Biochemist: The target is a tetratricopeptide repeat protein from Aeromonas caviae: GQDEHKAVTWYRAAAEQGFAAAQFHLGVMYTKGQGVAKDYSQAVAWSRLAAEQGHVQAQYFLGWMYTNGL

The starting antibody Fv, numbered sequentially along each chain, is: VH: EVQLVQSGAEVKKPGASVKVSCKASGYTFTSHYIHWVRQAPGQGLEWIGGILPRDGETIYRRKFQGRVTMTADTSTSTVYMELSSLRSEDTAVYYCAREHRFKLDYWGQGTLVTVSS VL: DVQVTQSPSSLSASVGDRVTITCRSSQSLLDDGIVVFISWYLHKPGKAPQLLIYEASDRASGVPDRFSGSGSGTDFTLTISSLQPEDFATYYCMQMTPSSITFGQGTKVEIK

Predicted starting complex, target first:
Amino acid sequence: GQDEHKAVTWYRAAAEQGFAAAQFHLGVMYTKGQGVAKDYSQAVAWSRLAAEQGHVQAQYFLGWMYTNGL
Amino acid sequence: EVQLVQSGAEVKKPGASVKVSCKASGYTFTSHYIHWVRQAPGQGLEWIGGILPRDGETIYRRKFQGRVTMTADTSTSTVYMELSSLRSEDTAVYYCAREHRFKLDYWGQGTLVTVSS
Amino acid sequence: DVQVTQSPSSLSASVGDRVTITCRSSQSLLDDGIVVFISWYLHKPGKAPQLLIYEASDRASGVPDRFSGSGSGTDFTLTISSLQPEDFATYYCMQMTPSSITFGQGTKVEIK
């Protein structure tokens, strides 16, 4: 809904500044289509950025996406 | 076409073990978790655990930890689930199912395991 | 332990009725960064479960459009817009995380 759209805007701003937690959350939002259209390529890209910074949940999620053919 | 074909029905006594097989075909066997789910008479679906054949990594529901072992044979594209120290409440139909795109999209035909004294 | 609760446990309905089944998870999508996906399955005696809905709202291939899913957070709904004779079955929601799968207790739908 509208709240999800606002959330995406804030997560994107933080993610673009390199904050790993925001990058992870933005990846999840693209996976689920929350506040943005579903886009697995964007989901993987943002999750990878967070995972490369050592974000543990992003590392697990990235691995899970790969085992699900993404 | 993806197929999961399970071994036949088993009858066991309490205290024994059972090993059920699930042969996969029609997809890249090593790239997907295979999960085991059972349904006891009059009960709902219950997840037991899963295995990723690529490296044999397993995840077991806590309830079954210590009694269940899952293995994979990549040369035959087959996963196995062994459940030990069987009790009458382990009587159920056991299904294997493939994880893809965050869902269980293909299921085996089911294997009835009966535990009776 | 994650709990997934369906409501109702059973219902009786006539052909053509609109049926709604709800699924509530004790664990939120955003709790500690755990990613959660919801799917819905139909199960008839003697057959393997059949996937109906995945990712909360996406219809699986070959599933009639009378089946729809919705919801977010902890609350999810499966709707059958016009019940058909072949729809009597037990319906399960399923919550999937990287490390666990949890089924709801099931909702038995009986045709009057």
């Amino acid at each position: 809904g509208q709240d999800e759209h606002k959330a995406v805007t804030w997560y994107r701003a933080a993610a673009e500044q390199g904050f790993a937690a925001a990058q992870f959350h933005l990846g999840v939002m693209y996976t689920k289509g929350q506040g943005v259209a579903k886009d697995y390529s964007q989901a993987v890209a943002w999750s990878r950025l967070a995972a490369e910074q050592g974000h543990v949940q992003a590392q697990y999620f990235l691995g899970w996406m790969y085992t699900n053919g993404l | 076409e993806v197929q999961l074909v399970q071994s036949g029905a088993e009858v066991k006594k309490p205290g024994a073990s059972v090993k059920v097989s699930c042969k996969a075909s029609g997809y890249t066997f090593t790239s997907h978790y295979i999960h085991w789910v059972r349904q006891a008479p009059g009960q709902g679906l219950e997840w037991i655990g899963g295995i990723l054949p690529r490296d044999g990594e397993t995840i077991y529901r806590r309830k079954f930890q210590g009694r269940v072992t899952m293995t994979a044979d990549t040369s035959t594209s087959t996963v196995y689930m062994e459940l030990s120290s069987l009790r009458s409440e382990d009587t159920a139909v056991y299904y294997c199912a493939r994880e893809h795109r965050f869902k269980l999209d293909y299921w085996g035909q089911g294997t009835l395991v009966t535990v009776s004294s | 332990d994650v709990q997934v609760t369906q409501s109702p446990s059973s219902l009786s309905a006539s052909v053509g009725d609109r049926v709604t089944i709800t699924c509530r998870s004790s664990q939120s999508l955003l709790d500690d960064g755990i990613v959660v996906f919801i799917s819905w399955y139909l199960h008839k005696p003697g057959k393997a479960p059949q996937l109906l809905i995945y990712e909360a709202s996406d219809r699986a291939s070959g599933v009639p459009d009378r089946f729809s899913g919705s919801g977010s957070g902890t609350d999810f709904t499966l709707t059958i817009s016009s019940l058909q004779p072949e729809d009597f079955a037990t319906y399960y929601c399923m919550q999937m995380t990287p490390s666990s799968i949890t089924f709801g207790q099931g909702t038995k739908v009986e045709i009057k």

Structural biologist: The complexes are computed models, so every structure and binding outcome is a prediction, not a measurement.

Biochemist: If the binder carries light-chain V35E, does binding get stronger?

Structural biologist: No, it is predicted to weaken. Neither version of this CDR-L1 position yields a reliable pose, so contacts cannot say why. The starting design remains the incumbent.

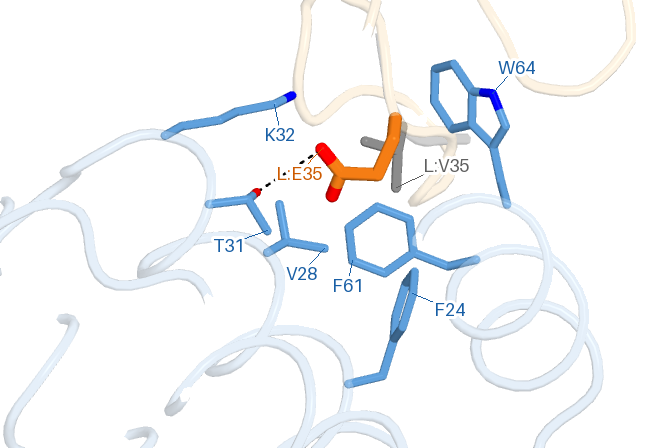
Light-chain V35E, old side chain gray and new orange, with target Phe24, Val28, Thr31, Lys32, Phe61 and Trp64 in blue. Only one of the repeated predictions is pictured each time, with dashes for its possible hydrogen bonds; the text counts only contacts that most of the models share.

Biochemist: Is it a worse binder after heavy-chain R101H with light-chain P98M?

Structural biologist: No, it is predicted to bind better, and both substitutions are kept. A credible pose emerges. In CDR-H3, heavy-chain His101 makes backbone hydrogen bonds with target Asn68 and rests against target Leu70. In CDR-L3, light-chain Met98 lies against target Tyr60 and Trp64, rings that suit a flexible, nonpolar side chain. Either substitution could be responsible.

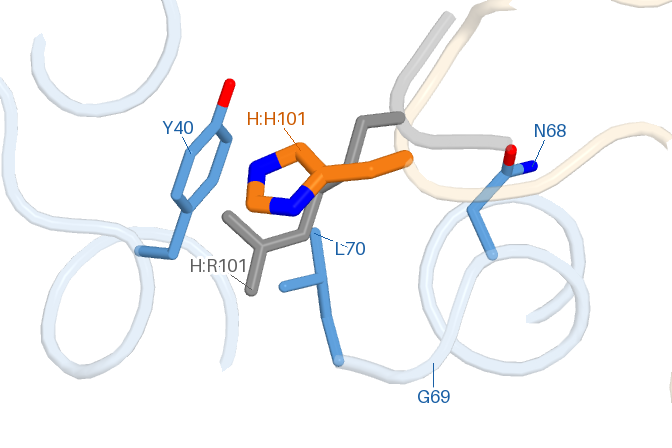
Heavy-chain R101H with target Tyr40, Asn68, Gly69 and Leu70.

Biochemist: Does light-chain D32Y weaken or strengthen binding?

Structural biologist: Neither; predicted binding is steady, so the incumbent stays. The CDR-L1 aspartate has no lasting target contact, and tyrosine only grazes target His25, apparently too lightly to matter.

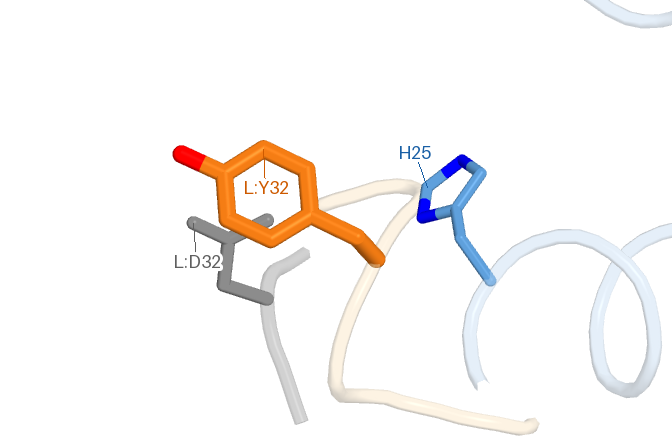
Light-chain D32Y with target His25.

Biochemist: Would light-chain L30D make binding stronger?

Structural biologist: Yes, modelled binding strengthens, giving a new incumbent. Neither residue holds the target from this CDR-L1 position, so the effect may be indirect. Heavy-chain Phe102 trades target Tyr40 for Thr31, light-chain Phe37 gains target Lys32, and light-chain Glu55 loses its packing against target Tyr40.

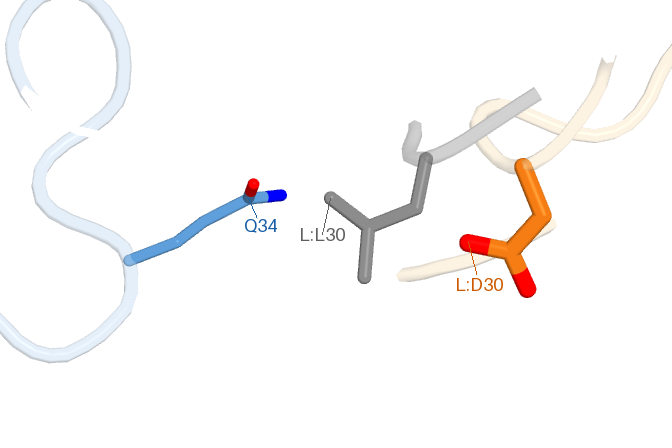
Light-chain L30D with target Gln34.

Biochemist: Is the binder worse than the incumbent after heavy-chain H32L?

Structural biologist: No, it is expected to bind better, and leucine is carried forward. Both side chains sit in CDR-H1 against target Asn68, so the contacts leave the gain unexplained.

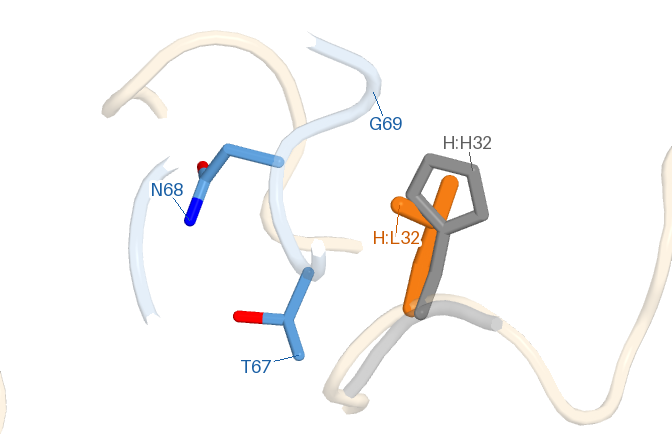
Heavy-chain H32L with target Thr67, Asn68 and Gly69.

Biochemist: Does heavy-chain S31T with light-chain V35D weaken or strengthen binding?

Structural biologist: It weakens predicted binding, and both are dropped. Light-chain Val35 fits a hydrophobic patch of target Phe24, Val28, Phe61 and Trp64. Aspartate reaches only target Val28 and Lys32, while light-chain Ile34 takes over the two phenylalanines. A charge probably suits this patch poorly, consistent with V35E. In CDR-H1, heavy-chain Thr31 skims target Tyr66 and Thr67, where serine skims only Thr67; this trial cannot separate the two effects.

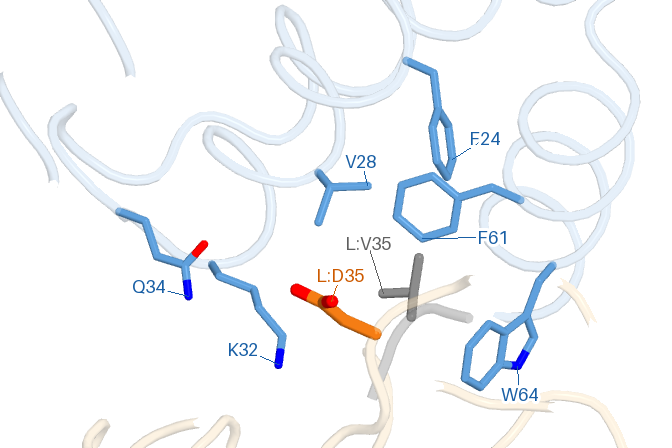
Light-chain V35D with target Phe24, Val28, Lys32, Phe61 and Trp64.

Biochemist: With heavy-chain R54I and light-chain F37D, would binding get stronger?

Structural biologist: No, it is predicted to weaken sharply, so the incumbent stands. Light-chain Phe37 in CDR-L1 lies against target Thr31, Lys32 and Trp64. Aspartate instead forms a salt bridge with target Lys38, which light-chain Glu55 loses, and light-chain Val36 loses its hydrogen bond to target Lys32. That looks a poor exchange, though the heavy-chain substitution in CDR-H2 also removes a faint contact with target Thr67.

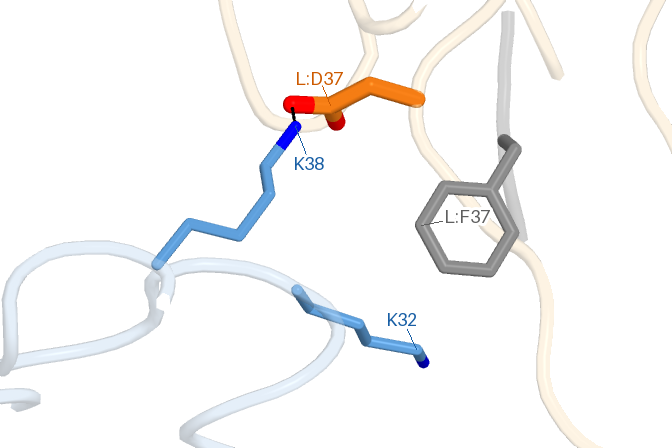
Light-chain F37D with target Lys32 and Lys38, the old binder overlaid on the new pose.

Biochemist: Is it a worse binder after heavy-chain H100T?

Structural biologist: Yes, far worse by prediction, so histidine stays. It only brushes target Asn68 and Gly69, yet the threonine variant has no dependable pose. Perhaps histidine supports the shape of CDR-H3.

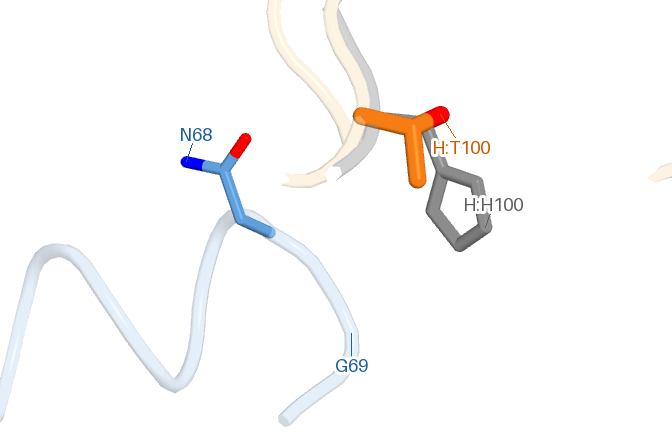
Heavy-chain H100T with target Asn68 and Gly69, the variant overlaid on the earlier pose.

Biochemist: Does light-chain E55K weaken or strengthen binding?

Structural biologist: It weakens computed binding and is rejected. The CDR-L2 glutamate forms a salt bridge with target Lys38 and a hydrogen bond with target Tyr40; lysine merely grazes that tyrosine. Repulsion between the lysines may explain why the pose shifts, costing heavy-chain contacts with target Asn68 and Leu70.

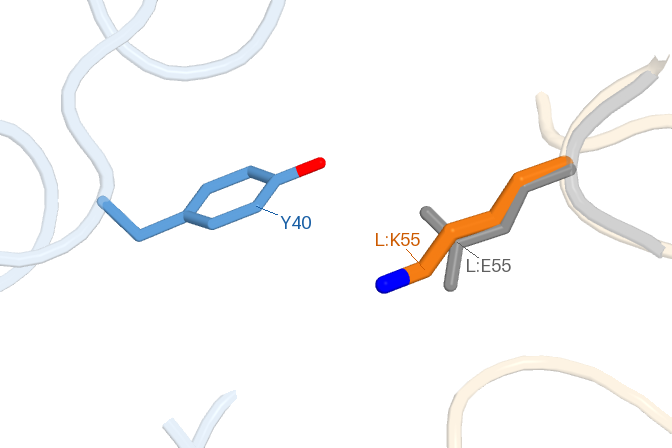
Light-chain E55K with target Tyr40, the old binder overlaid on the new pose.

Biochemist: If the binder carries heavy-chain E99Q and light-chain M96L, does binding get stronger?

Structural biologist: No, predicted binding falls steeply, and the incumbent holds. Heavy-chain Glu99 in CDR-H3 hydrogen-bonds to target Trp64 and Asn68, while light-chain Met96 in CDR-L3 leans on that tryptophan. The variant cannot be placed reliably, and this trial alone cannot assign blame.

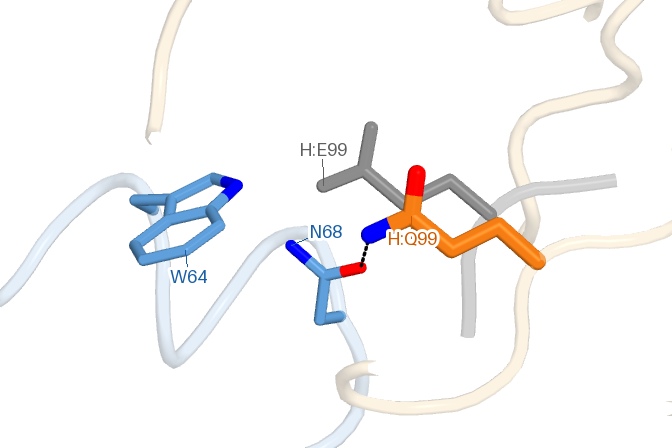
Heavy-chain E99Q with target Trp64 and Asn68.

Biochemist: Is the binder worse after light-chain M96L/T97N?

Structural biologist: No, it is predicted to bind better and becomes the incumbent. Leucine keeps methionine's contact with target Trp64, and asparagine, like threonine, hardly reaches that ring. Heavy-chain Phe102 gains target Phe61, perhaps reflecting a snugger fit. Neither substitution earns sole credit, but leucine's acceptance here points to heavy-chain E99Q as the previous trial's problem.

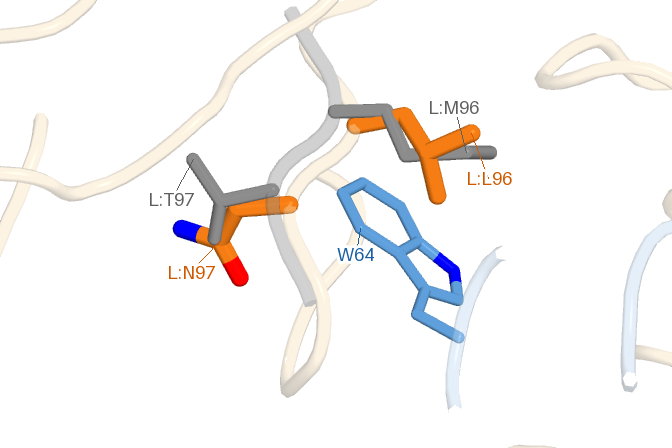
Light-chain M96L/T97N with target Trp64.

Biochemist: Does heavy-chain Y33I with light-chain V35I weaken or strengthen binding?

Structural biologist: It greatly weakens modelled binding, so neither is kept. Heavy-chain residue 33 in CDR-H1 still meets target Thr67, and light-chain residue 35 keeps its hydrophobic partners. Heavy-chain Phe102 loses target Phe61, but the contacts scarcely explain so large a drop.

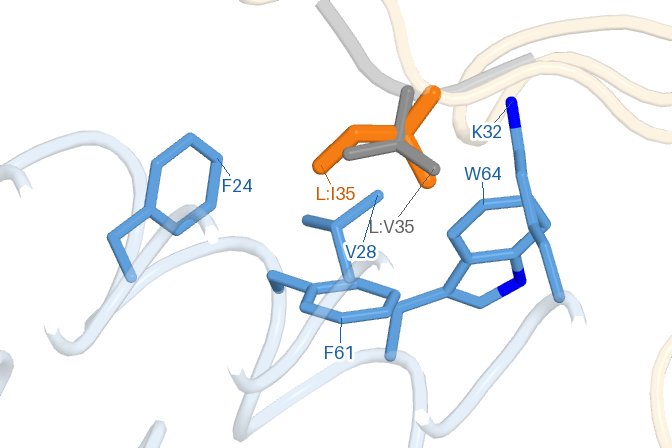
Light-chain V35I with target Phe24, Val28, Lys32, Phe61 and Trp64.

Biochemist: Would heavy-chain F102L with light-chain V36W make binding stronger?

Structural biologist: No, it is expected to be much weaker, and both are discarded. Heavy-chain Phe102 spans target Thr31, Phe61, Trp64, Met65, Asn68 and Leu70. Leucine loses Thr31, Phe61 and Met65, suggesting it underfills the site. Light-chain Trp36 keeps valine's backbone hydrogen bond to target Lys32, but its bulk may disturb neighbouring light-chain Val35, which loses target Phe24 and Trp64.

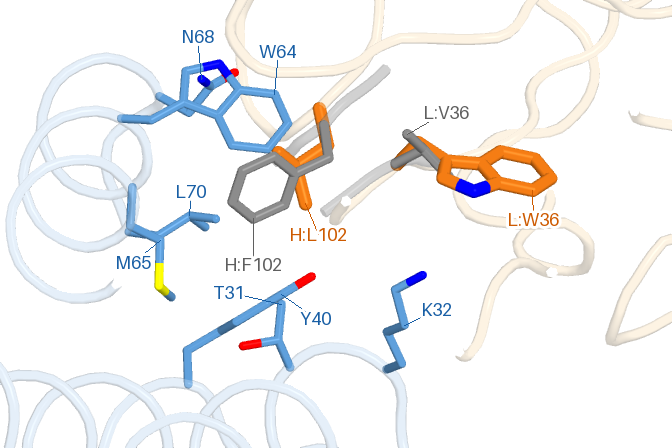
Heavy-chain F102L and light-chain V36W with target Thr31, Lys32, Trp64, Met65, Asn68 and Leu70.

Biochemist: Is it a worse binder after light-chain D58S?

Structural biologist: Yes, much worse in the prediction, so aspartate stays. From CDR-L2 it forms a salt bridge with target Lys38, whereas neutral serine finds no stable partner. The pose shifts and heavy-chain Phe102 loses target Thr31 and Phe61, suggesting that the charge pair helps position the wider interface.

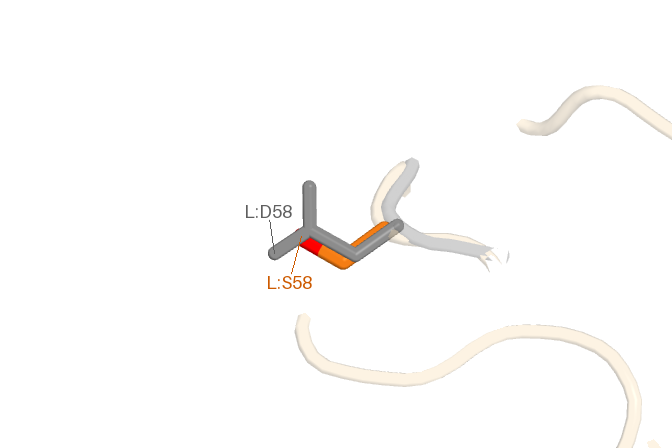
Light-chain D58S, the old binder overlaid on the new pose.

Biochemist: Does light-chain L96D weaken or strengthen binding?

Structural biologist: It weakens predicted binding severely, and the incumbent remains. Leucine, like methionine before it, offers target Trp64 a nonpolar surface. Aspartate leaves no trustworthy pose, plausibly because burying a charge there is costly.

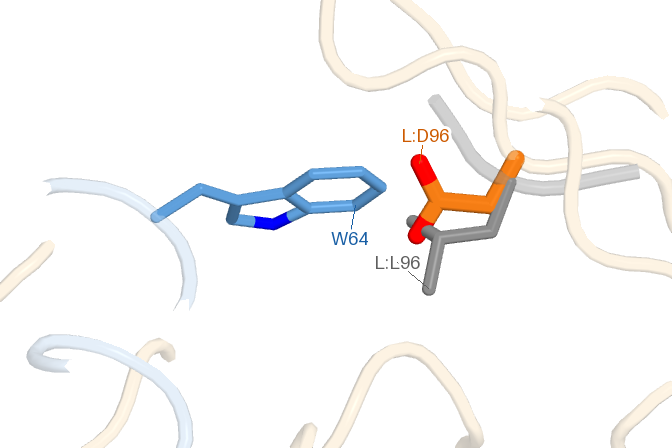
Light-chain L96D with target Trp64, the variant overlaid on the earlier pose.

Biochemist: With heavy-chain S31T alone, would binding get stronger?

Structural biologist: No, computed binding stays about the same, and serine is retained. Both residues just skim target Tyr66 and Thr67. This suggests light-chain V35D drives the loss in the earlier pairing, although the background differs.

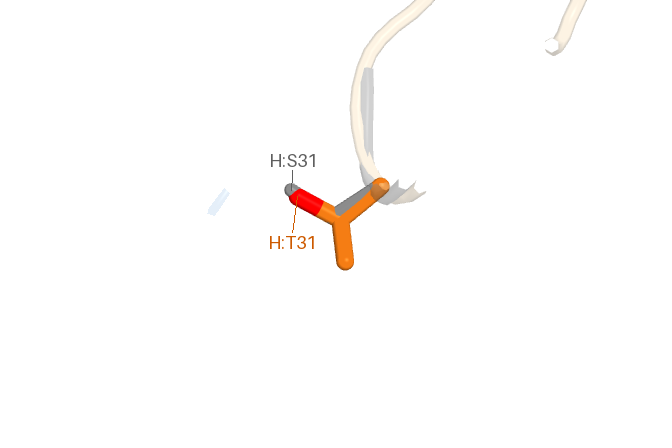
Close-up of heavy-chain S31T.

Biochemist: Is the binder worse than the incumbent after heavy-chain E99Y?

Structural biologist: Yes, it is predicted to bind far worse, so glutamate stays. No convincing pose remains. Since the glutamine-containing variant also fares badly, the hydrogen bonds to target Trp64 and Asn68 may need a carboxylate.

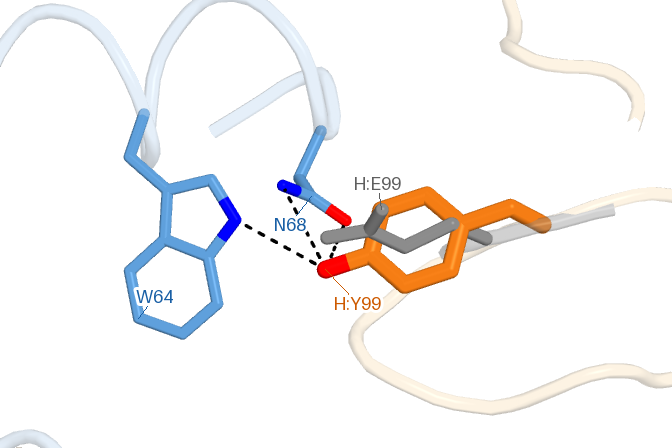
Heavy-chain E99Y with target Trp64 and Asn68.

Biochemist: Does light-chain D30Q/G33P weaken or strengthen binding?

Structural biologist: It weakens modelled binding greatly and is not kept. Light-chain residue 30 has no lasting contact either way, while proline loses glycine's glancing contacts with target Phe24 and Gln57. Light-chain Val35 also loses target Phe24, and heavy-chain Phe102 loses target Phe61. Proline may distort CDR-L1, but removing the aspartate could matter too.

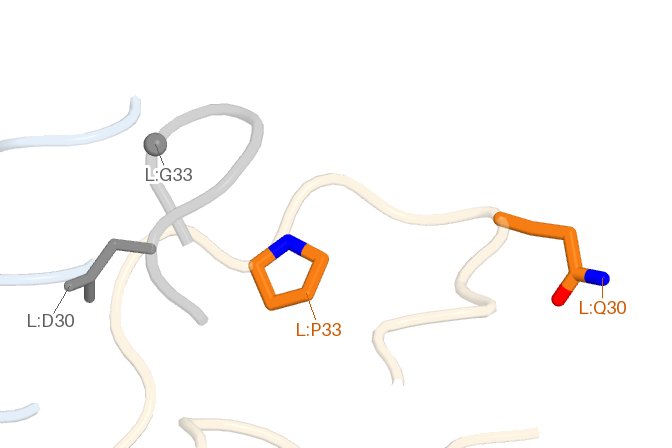
Light-chain D30Q/G33P, the old binder overlaid on the new pose.

Biochemist: Which design is best overall?

Structural biologist: The one carrying heavy-chain H32L/R101H and light-chain L30D/M96L/T97N/P98M. It is predicted to bind far better than the start, with moderate confidence in its interface. Its sequence is: VH: EVQLVQSGAEVKKPGASVKVSCKASGYTFTSLYIHWVRQAPGQGLEWIGGILPRDGETIYRRKFQGRVTMTADTSTSTVYMELSSLRSEDTAVYYCAREHHFKLDYWGQGTLVTVSS VL: DVQVTQSPSSLSASVGDRVTITCRSSQSLDDDGIVVFISWYLHKPGKAPQLLIYEASDRASGVPDRFSGSGSGTDFTLTISSLQPEDFATYYCMQLNMSSITFGQGTKVEIK

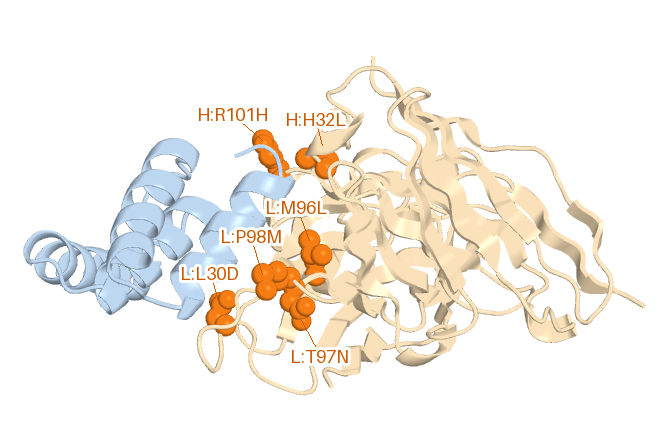
The whole final complex, target pale blue and binder pale orange, with side chains that differ from the start as orange spheres.

Biochemist: What does this target want from a binder?

Structural biologist: The predictions favor nonpolar side chains around target Trp64: aromatic rings at heavy-chain 102 and light-chain 37, a compact valine at light-chain 35, and leucine and methionine at light-chain 96 and 98. They also favor polar anchors. Heavy-chain Glu99 bonds to target Trp64 and Asn68, the CDR-H3 backbone holds that same asparagine, the backbone of light-chain Val36 holds target Lys32, and acidic light-chain Glu55 and Asp58 pair with target Lys38. Heavy-chain Leu32 and His100 and light-chain Asp30 are preferred for reasons their contacts don't reveal.

The predictions argue against putting charges into the hydrophobic contacts, replacing heavy-chain Glu99, or neutralizing or reversing the acids facing target Lys38. Shrinking heavy-chain Phe102 or Tyr33 and adding bulk or proline at light-chain 33, 35 or 36 also look risky, though that evidence comes only from paired substitutions.